# Nanobody substitutions against YlqD

The target is the YlqD protein from Bacillales.

Target sequence: MKILQTATVKQILTEKSKRKLLETYMERKTQLLKECEQLRFEARKIEKSKKFQQAGLTANFEKETDRRKEKIKLLEFQIEQLHMLPLGSELKEKEVQAVVEIGIGDTWDEVSANKTIIIEDGVVKEIR

Starting nanobody, numbered sequentially along the chain: QVQLVESGGGMVQPGGSLRLSCAASGFTISEYIMSWVRRAPGKGPEWVSSIVDSRGNTLYADSVKGRFTISRDNAKNTLYLQMNSLKPEDTALYYCAKHSLSGGELSFDWGQGTQVTVSS

The two are predicted to dock like this:
């Protein structure tokens, strides 16, 4: 007979996975910085070509710039936290449903115990 | 639903002590890396201390090492920060943070924070 039970998935922070996360966060930060410069450039272009007739557009560019600056602050914090975490840290990611086969004679506590799946660089390293 | 509620802040003189608490609900704190983070006026977030594994191994920022002690009570699902020998530069809003992965990326859940003010 098959039953469903919950298993916890944890990812190990390795040199490889840490580097990949850092690259992702740095790329996002760089893109946001470029967007802030593009917004500043477009705001200056409109101000020079249409003087006092476009005041609402300047305020909108400032709002969009501020939104991106807040995202940059969060990314900078995420990068700092990633540097603080020790290699080998186990980060809980999610729970999954496992199908477990049970039969007459099985030890209930053993077959019903939730499992933890440890993943290292895309590979199931340990099930405990 | 995940909730983190910090408490125990207040005003204290330099050299004094405070104990912060973070009551957690909707998750089991021993399954996650848990941290204290502080935000001083006009500054970005600053990491203070973490419990990083099920055995209770701890890490501290250099600025608080030897003065602060992070701990947890798994039965009460509560994280603590014992703060001794407080200095004016420890004045900040202190947050409890839960670290996890979401979509393969580092994710944080925070409480509302508790204010600590150190002044004579």
């Amino acid at each position: 007979m098959k039953i469903l039970q919950t298993a916890t998935v944890k990812q190990i922070l390795t040199e490889k996975s840490k580097r990949k996360l850092l690259e992702t966060y740095m790329e996002r930060k760089t893109q946001l910085l470029k967007e802030c410069e593009q917004l500043r450039f477009e705001a200056r272009k409109i101000e020079k070509s249409k003087k006092f007739q476009q005041a609402g557009l300047t305020a909108n560019f400032e709002k969009e710039t501020d939104r991106r600056k807040e995202k940059i602050k969060l990314l900078e914090f995420q990068i700092e936290q990633l540097h603080m975490l020790p290699l080998g840290s186990e980060l809980k990611e999610k729970e999954v449903q496992a199908v477990v086969e049970i039969g007459i004679g099985d030890t209930w506590d053993e077959v019903s115990a939730n499992k933890t799946i440890i993943i290292e660089d895309g590979v199931v390293k340990e099930i405990r | 639903q995940v909730q983190l509620v910090e408490s125990g802040g207040g005003m204290v003189q330099p050299g004094g002590s405070l104990r912060l608490s973070c009551a957690a609900s909707g998750f089991t704190i021993s399954e996650y890396i848990m941290s204290w983070v502080r935000r001083a006026p006009g500054k970005g977030p600053e990491w203070v201390s973490s419990i990083v594994d099920s055995r209770g191994n701890t890490l501290y920022a250099d600025s608080v090492k030897g003065r602060f002690t992070i701990s947890r009570d798994n039965a009460k699902n509560t994280l603590y920060l014992q703060m001794n020998s407080l200095k004016p530069e420890d004045t900040a809003l202190y947050y409890c943070a839960k670290h996890s992965l979401s979509g393969g990326e580092l994710s944080f859940d925070w409480g509302q924070g508790t204010q600590v003010t150190v002044s004579s």

Every structure and outcome here comes from computed predictions of the interface, and no affinity has been measured.

1. What happens when F108N puts a small amide in place of an aromatic ring in the binder's CDR3? The result is a large predicted gain over the start. Phe108 lies against the target's helical residues Phe77, Gln78 and Gln81, whereas Asn108 makes a hydrogen bond to Gln81. The binder's Leu106 also loses contact with target Leu91. A polar partner for Gln81 seems to be worth more here than the ring's broader packing, and F108N is carried forward.

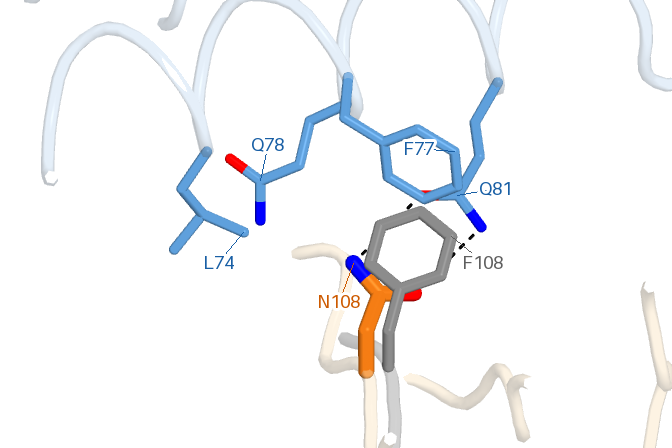
F108N beside target Phe77, Gln78 and Gln81, with the old side chain in gray, the new one in orange and target residues in blue. In every panel, a dashed line is a polar contact in that particular model; only those that persist from model to model count as bonds in the text.

2. How does a negative charge in CDR2 fare, with S54E? It ranks worse than the running best. Ser54 has no lasting contact with the target, while Glu54 forms a salt bridge with target Lys10. Elsewhere, the binder's Ile33 and Pro45 find new partners, but Ile33 leaves target Leu85, Val37 leaves target Phe77, and His99 loses its hydrogen bond to target Gln81. The salt bridge apparently cannot pay for this rearrangement, so Ser54 stays.

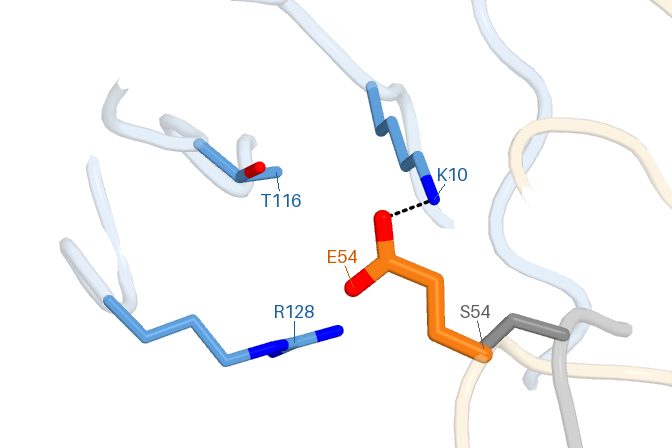
S54E, shown with target Lys10, Thr116 and Arg128.

3. What does one more carbon do in CDR2, as in V52I? This substitution is expected to enhance affinity. Val52 only grazes target Leu85, whereas Ile52 rests against Pro86 in the same target loop. In the binder's framework, Arg39 gains a salt bridge with target Glu70, and Pro45 meets target Lys73. The longer nonpolar side chain probably reaches the proline ring more easily, and V52I joins the running best.

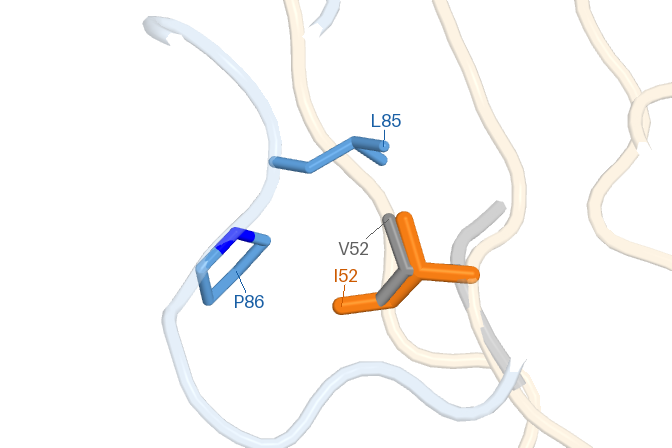
V52I next to the target's loop residues Leu85 and Pro86.

4. And if I33V takes a carbon away in CDR1? The variant ranks about level with the running best. Ile33 contacts target Leu85 and Leu91, while Val33, in a shifted pose, lies along the target strand at Ser89, Glu90 and Leu91. The binder gains contacts through Glu31 and Pro45 and loses others through Tyr32, Val37 and Arg39. These exchanges appear to cancel, and Ile33 is kept.

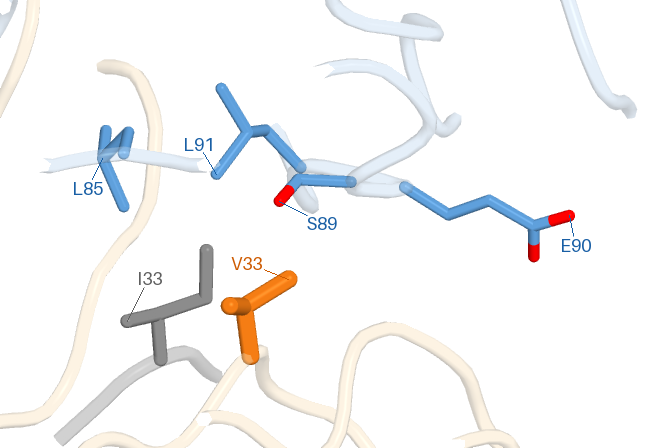
I33V among target Leu85, Ser89, Glu90 and Leu91.

5. What follows when L101K places a positive charge in CDR3? A large predicted loss follows. Leu101 nestles among the target's strand residues Gln11, Leu91 and Glu93, and its backbone hydrogen-bonds to that of target Lys92. The lysine variant cannot be placed reliably on the target, so its contacts are unknown. Although Glu93 might seem an inviting partner, the site probably needs leucine's nonpolar bulk, and Leu101 remains.

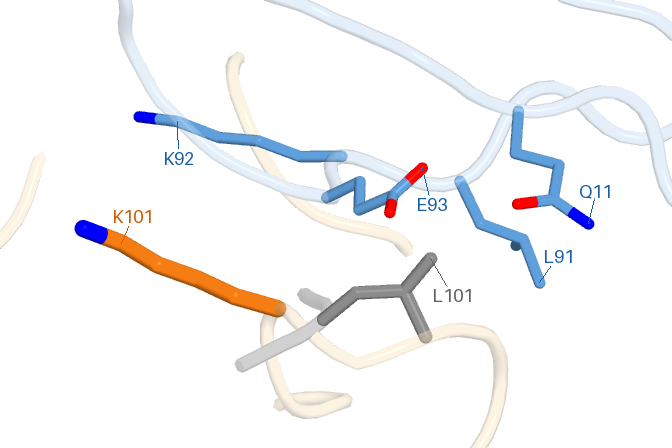
The site of L101K, with target Gln11, Leu91, Lys92 and Glu93.

6. How does CDR1 respond to the aromatic ring of I33F? The design ranks far worse. Phe33 keeps isoleucine's contacts with target Leu85 and Leu91 and adds Pro86 and Ser89. However, the binder's Pro45 parts from target Lys73 and its Leu106 stops packing against target Gln78, although a possible repulsion between binder Arg39 and Lys73 also disappears. Since valine is tolerated, the ring may be too bulky to let the rest of the binder settle. Ile33 stays.

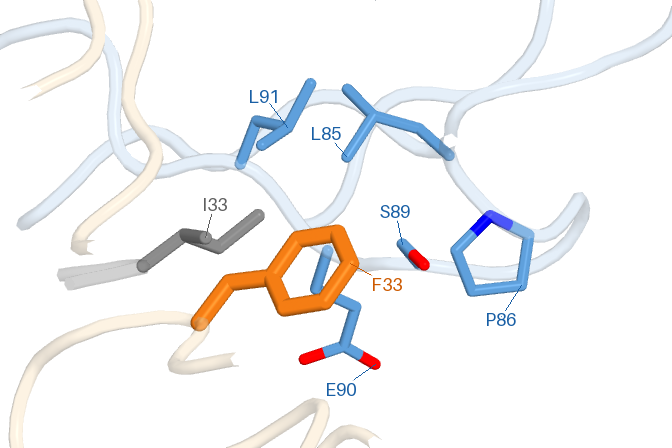
I33F with target Leu85, Pro86, Ser89, Glu90 and Leu91.

7. What if L101G removes a CDR3 side chain altogether? This is expected to reduce affinity sharply. Leucine's packing against target Gln11, Leu91 and Glu93 gives way to a model with no dependable binding arrangement. Glycine could in principle still make the backbone hydrogen bond to target Lys92, but it offers little surface and adds flexibility. Together with the lysine round, this suggests that a hydrophobic side chain holds the loop against the strand, and Leu101 is retained.

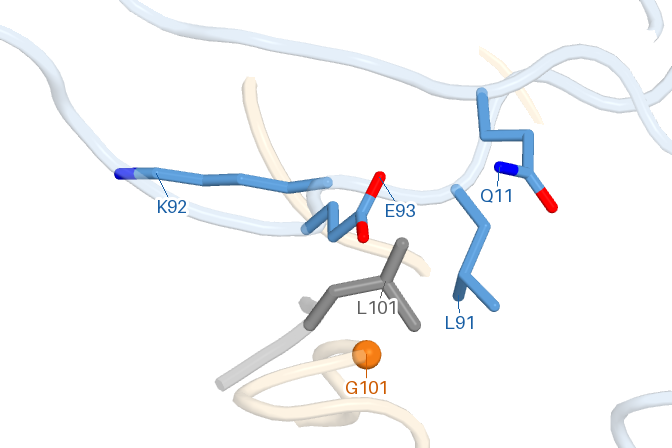
The site of L101G, alongside target Gln11, Leu91, Lys92 and Glu93.

8. What comes of H99L, which exchanges a polar ring in CDR3 for a branched hydrocarbon? It brings a predicted gain. His99 touches target Gln81 and hydrogen-bonds to it. Leu99 gives up that bond but stays against Gln81 and also reaches target Leu85 and Leu91. The binder's Gly104 loses a backbone hydrogen bond to target Glu93, and its Leu106 loses packing with target Gln78. Clustering the leucines plausibly outweighs these costs, and H99L enters the running best.

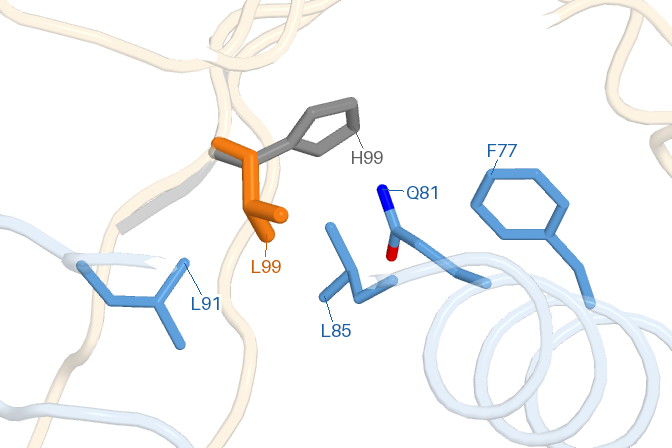
H99L amid target Phe77, Gln81, Leu85 and Leu91.

9. What is the effect of deleting a hydroxyl in CDR1 with Y32F? The substitution is predicted to be neutral. Tyr32 both leans on target Lys92 and hydrogen-bonds to it, while Phe32 keeps only the ring contact. The bond seems to add little, perhaps because water can satisfy the lysine equally well. The running best keeps Tyr32.

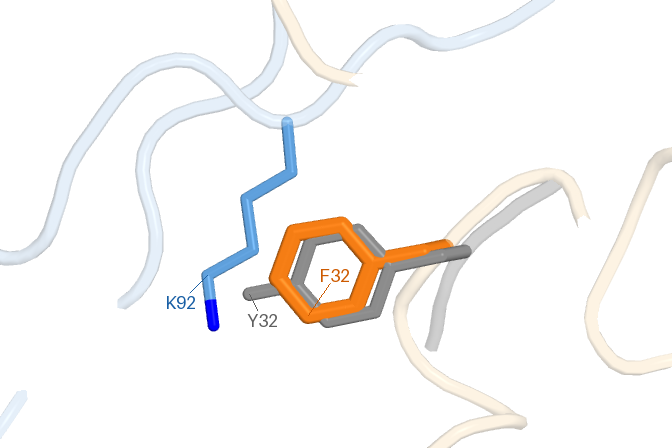
Y32F beside target Lys92.

10. Where does S100Y, a much larger side chain in CDR3, leave the design? Its rank is essentially unchanged. Serine and tyrosine alike only brush target Lys92, and the binder's Leu106 loses its packing against target Tyr25. The added ring finds no real partner, which suggests that this side chain contributes little to the interface. Ser100 stays.

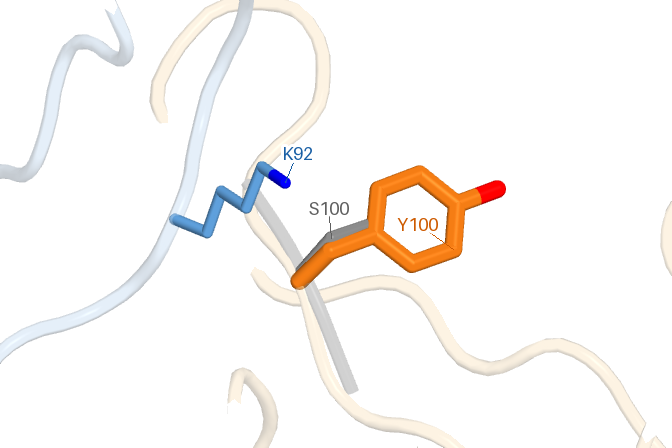
S100Y, shown with target Lys92.

11. How does phenylalanine compare with leucine in the CDR3 substitution L99F? It is predicted to be strongly deleterious. Phe99 still meets target Gln81 and Leu85 but lacks leucine's contact with target Leu91. The binder's Gly104 regains its backbone hydrogen bond to target Glu93, while its Glu105 and Leu106 lose contact with target Leu21 and Gln81, respectively. Both side chains are hydrophobic, so shape is the likely difference, with a flat ring fitting less well than a branched chain. Leu99 is kept.

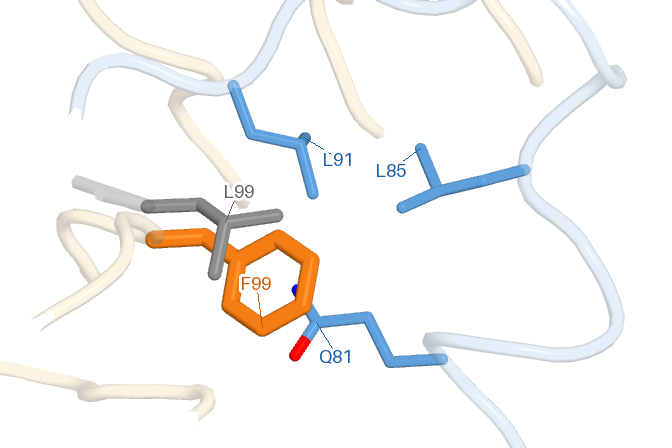
L99F with target Gln81, Leu85 and Leu91.

12. What does G104K do by giving a CDR3 glycine a long, charged side chain? There is no appreciable predicted gain or loss. Gly104 has only glancing contact with target Leu21 and Glu93, whereas Lys104 lies against Glu93 and forms a salt bridge with it. The cost of shedding water and restraining a flexible lysine may offset the attraction, and Gly104 remains.

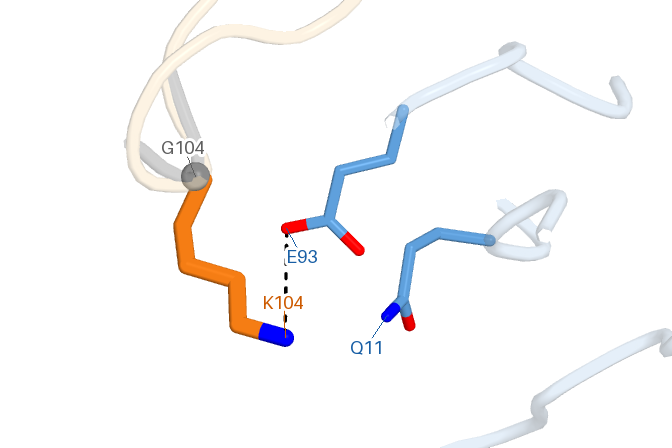
G104K near target Gln11 and Glu93.

13. What about L106H, which brings an imidazole ring further along CDR3? This variant ranks far below the running best. Leu106 sits against the target's helical residues Tyr25, Gln81 and Leu82, with its backbone hydrogen-bonded to target Tyr25 and Gln78. With histidine, the prediction yields no trustworthy placement from which to read new contacts. A polar ring presumably suits this partly hydrophobic patch poorly, and Leu106 stays.

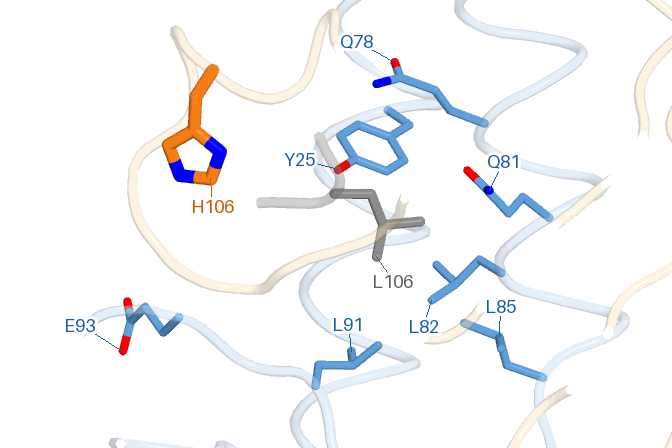
L106H laid onto the earlier design's pose, with target residues including Tyr25, Gln78, Gln81 and Leu82.

14. How does S50M, a longer and less polar side chain in CDR2, turn out? Affinity is expected to stay about the same. Ser50 makes marginal contact with target Met84, while Met50 settles against target Leu85. The contacts do not explain why this added packing brings no benefit. Ser50 is retained.

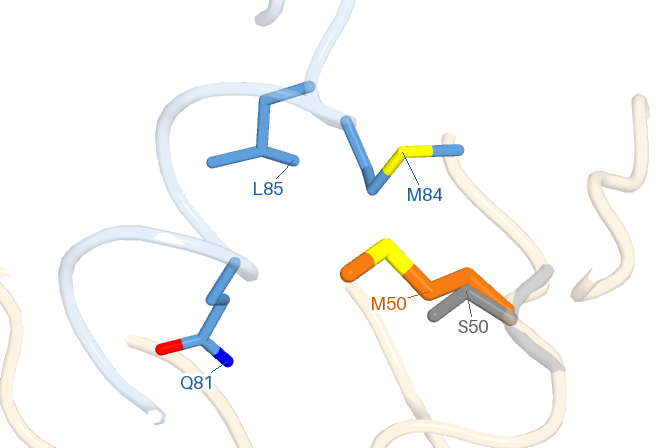
S50M beside target Gln81, Met84 and Leu85.

15. What happens when L99K tries a flexible, charged chain in CDR3? The round gives a predicted loss. Like leucine, Lys99 contacts target Gln81 and Leu91, and it adds a hydrogen bond to Gln81, but it misses target Leu85. The binder's Ile33 also leaves Leu85, its Leu106 trades packing against target Tyr25 and Gln81 for Leu91, and its Trp47 picks up Gln81. As with histidine, a hydrogen bond seems a poor replacement for contact with both target leucines. Leu99 stays.

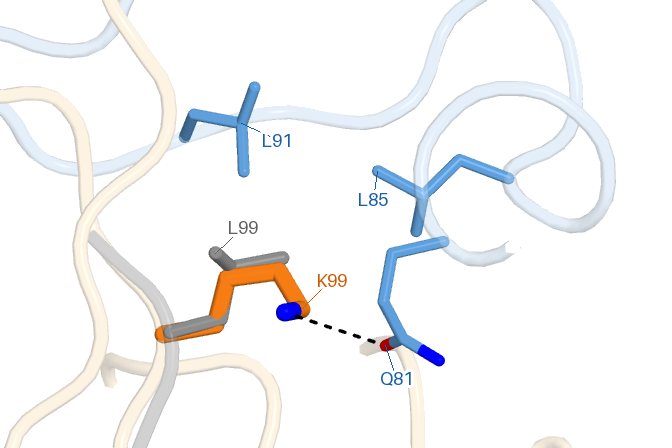
L99K among target Gln81, Leu85 and Leu91.

The best design overall carries F108N, V52I and H99L. It ranks far better than the start, and its interface is predicted with confidence.

Final sequence: QVQLVESGGGMVQPGGSLRLSCAASGFTISEYIMSWVRRAPGKGPEWVSSIIDSRGNTLYADSVKGRFTISRDNAKNTLYLQMNSLKPEDTALYYCAKLSLSGGELSNDWGQGTQVTVSS

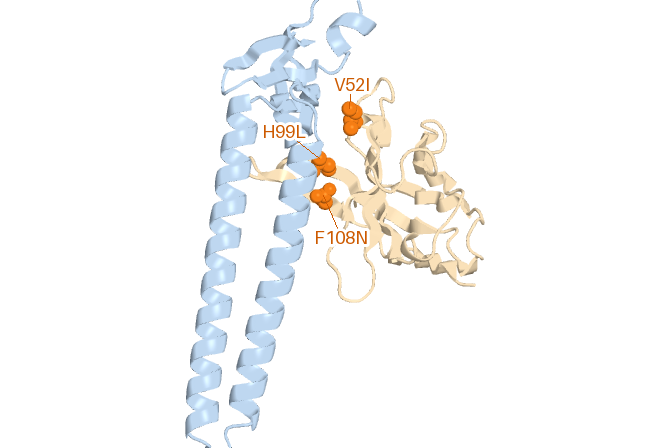
The whole final complex, with the target in pale blue, the binder in pale orange and the side chains that differ from the start as orange spheres.

So what does this target want from a binder? The predictions favor an interface carried by leucines in CDR3. Leu99 spans target Gln81, Leu85 and Leu91, Leu101 lies against the target strand around Lys92, and Leu106 meets the target's helices at Tyr25, Gln81 and Leu82. At binder position 108, they strongly prefer a small amide that hydrogen-bonds to target Gln81 over a phenyl ring. Around this core they favor branched aliphatic side chains, with isoleucine at 52 to reach target Pro86 and either isoleucine or valine at 33.

In the model, the binder's framework residues Val37, Pro45 and Trp110 also gather around target Phe77, while its Glu31, Arg39 and Glu105 form salt bridges with target Lys92, Glu70 and Arg28, respectively. No round varies these positions, so their importance is untested.

The predictions argue against phenylalanine at binder positions 33 and 99, histidine at 99 and 106, lysine at 99 and 101, glycine at 101 and glutamate at 54. They are indifferent to the substitutions tried at 32, 50, 100 and 104. Neither a salt bridge nor extra bulk guarantees a predicted gain, and the favored binder matches the target's nonpolar patches with aliphatic side chains of fitting size and shape.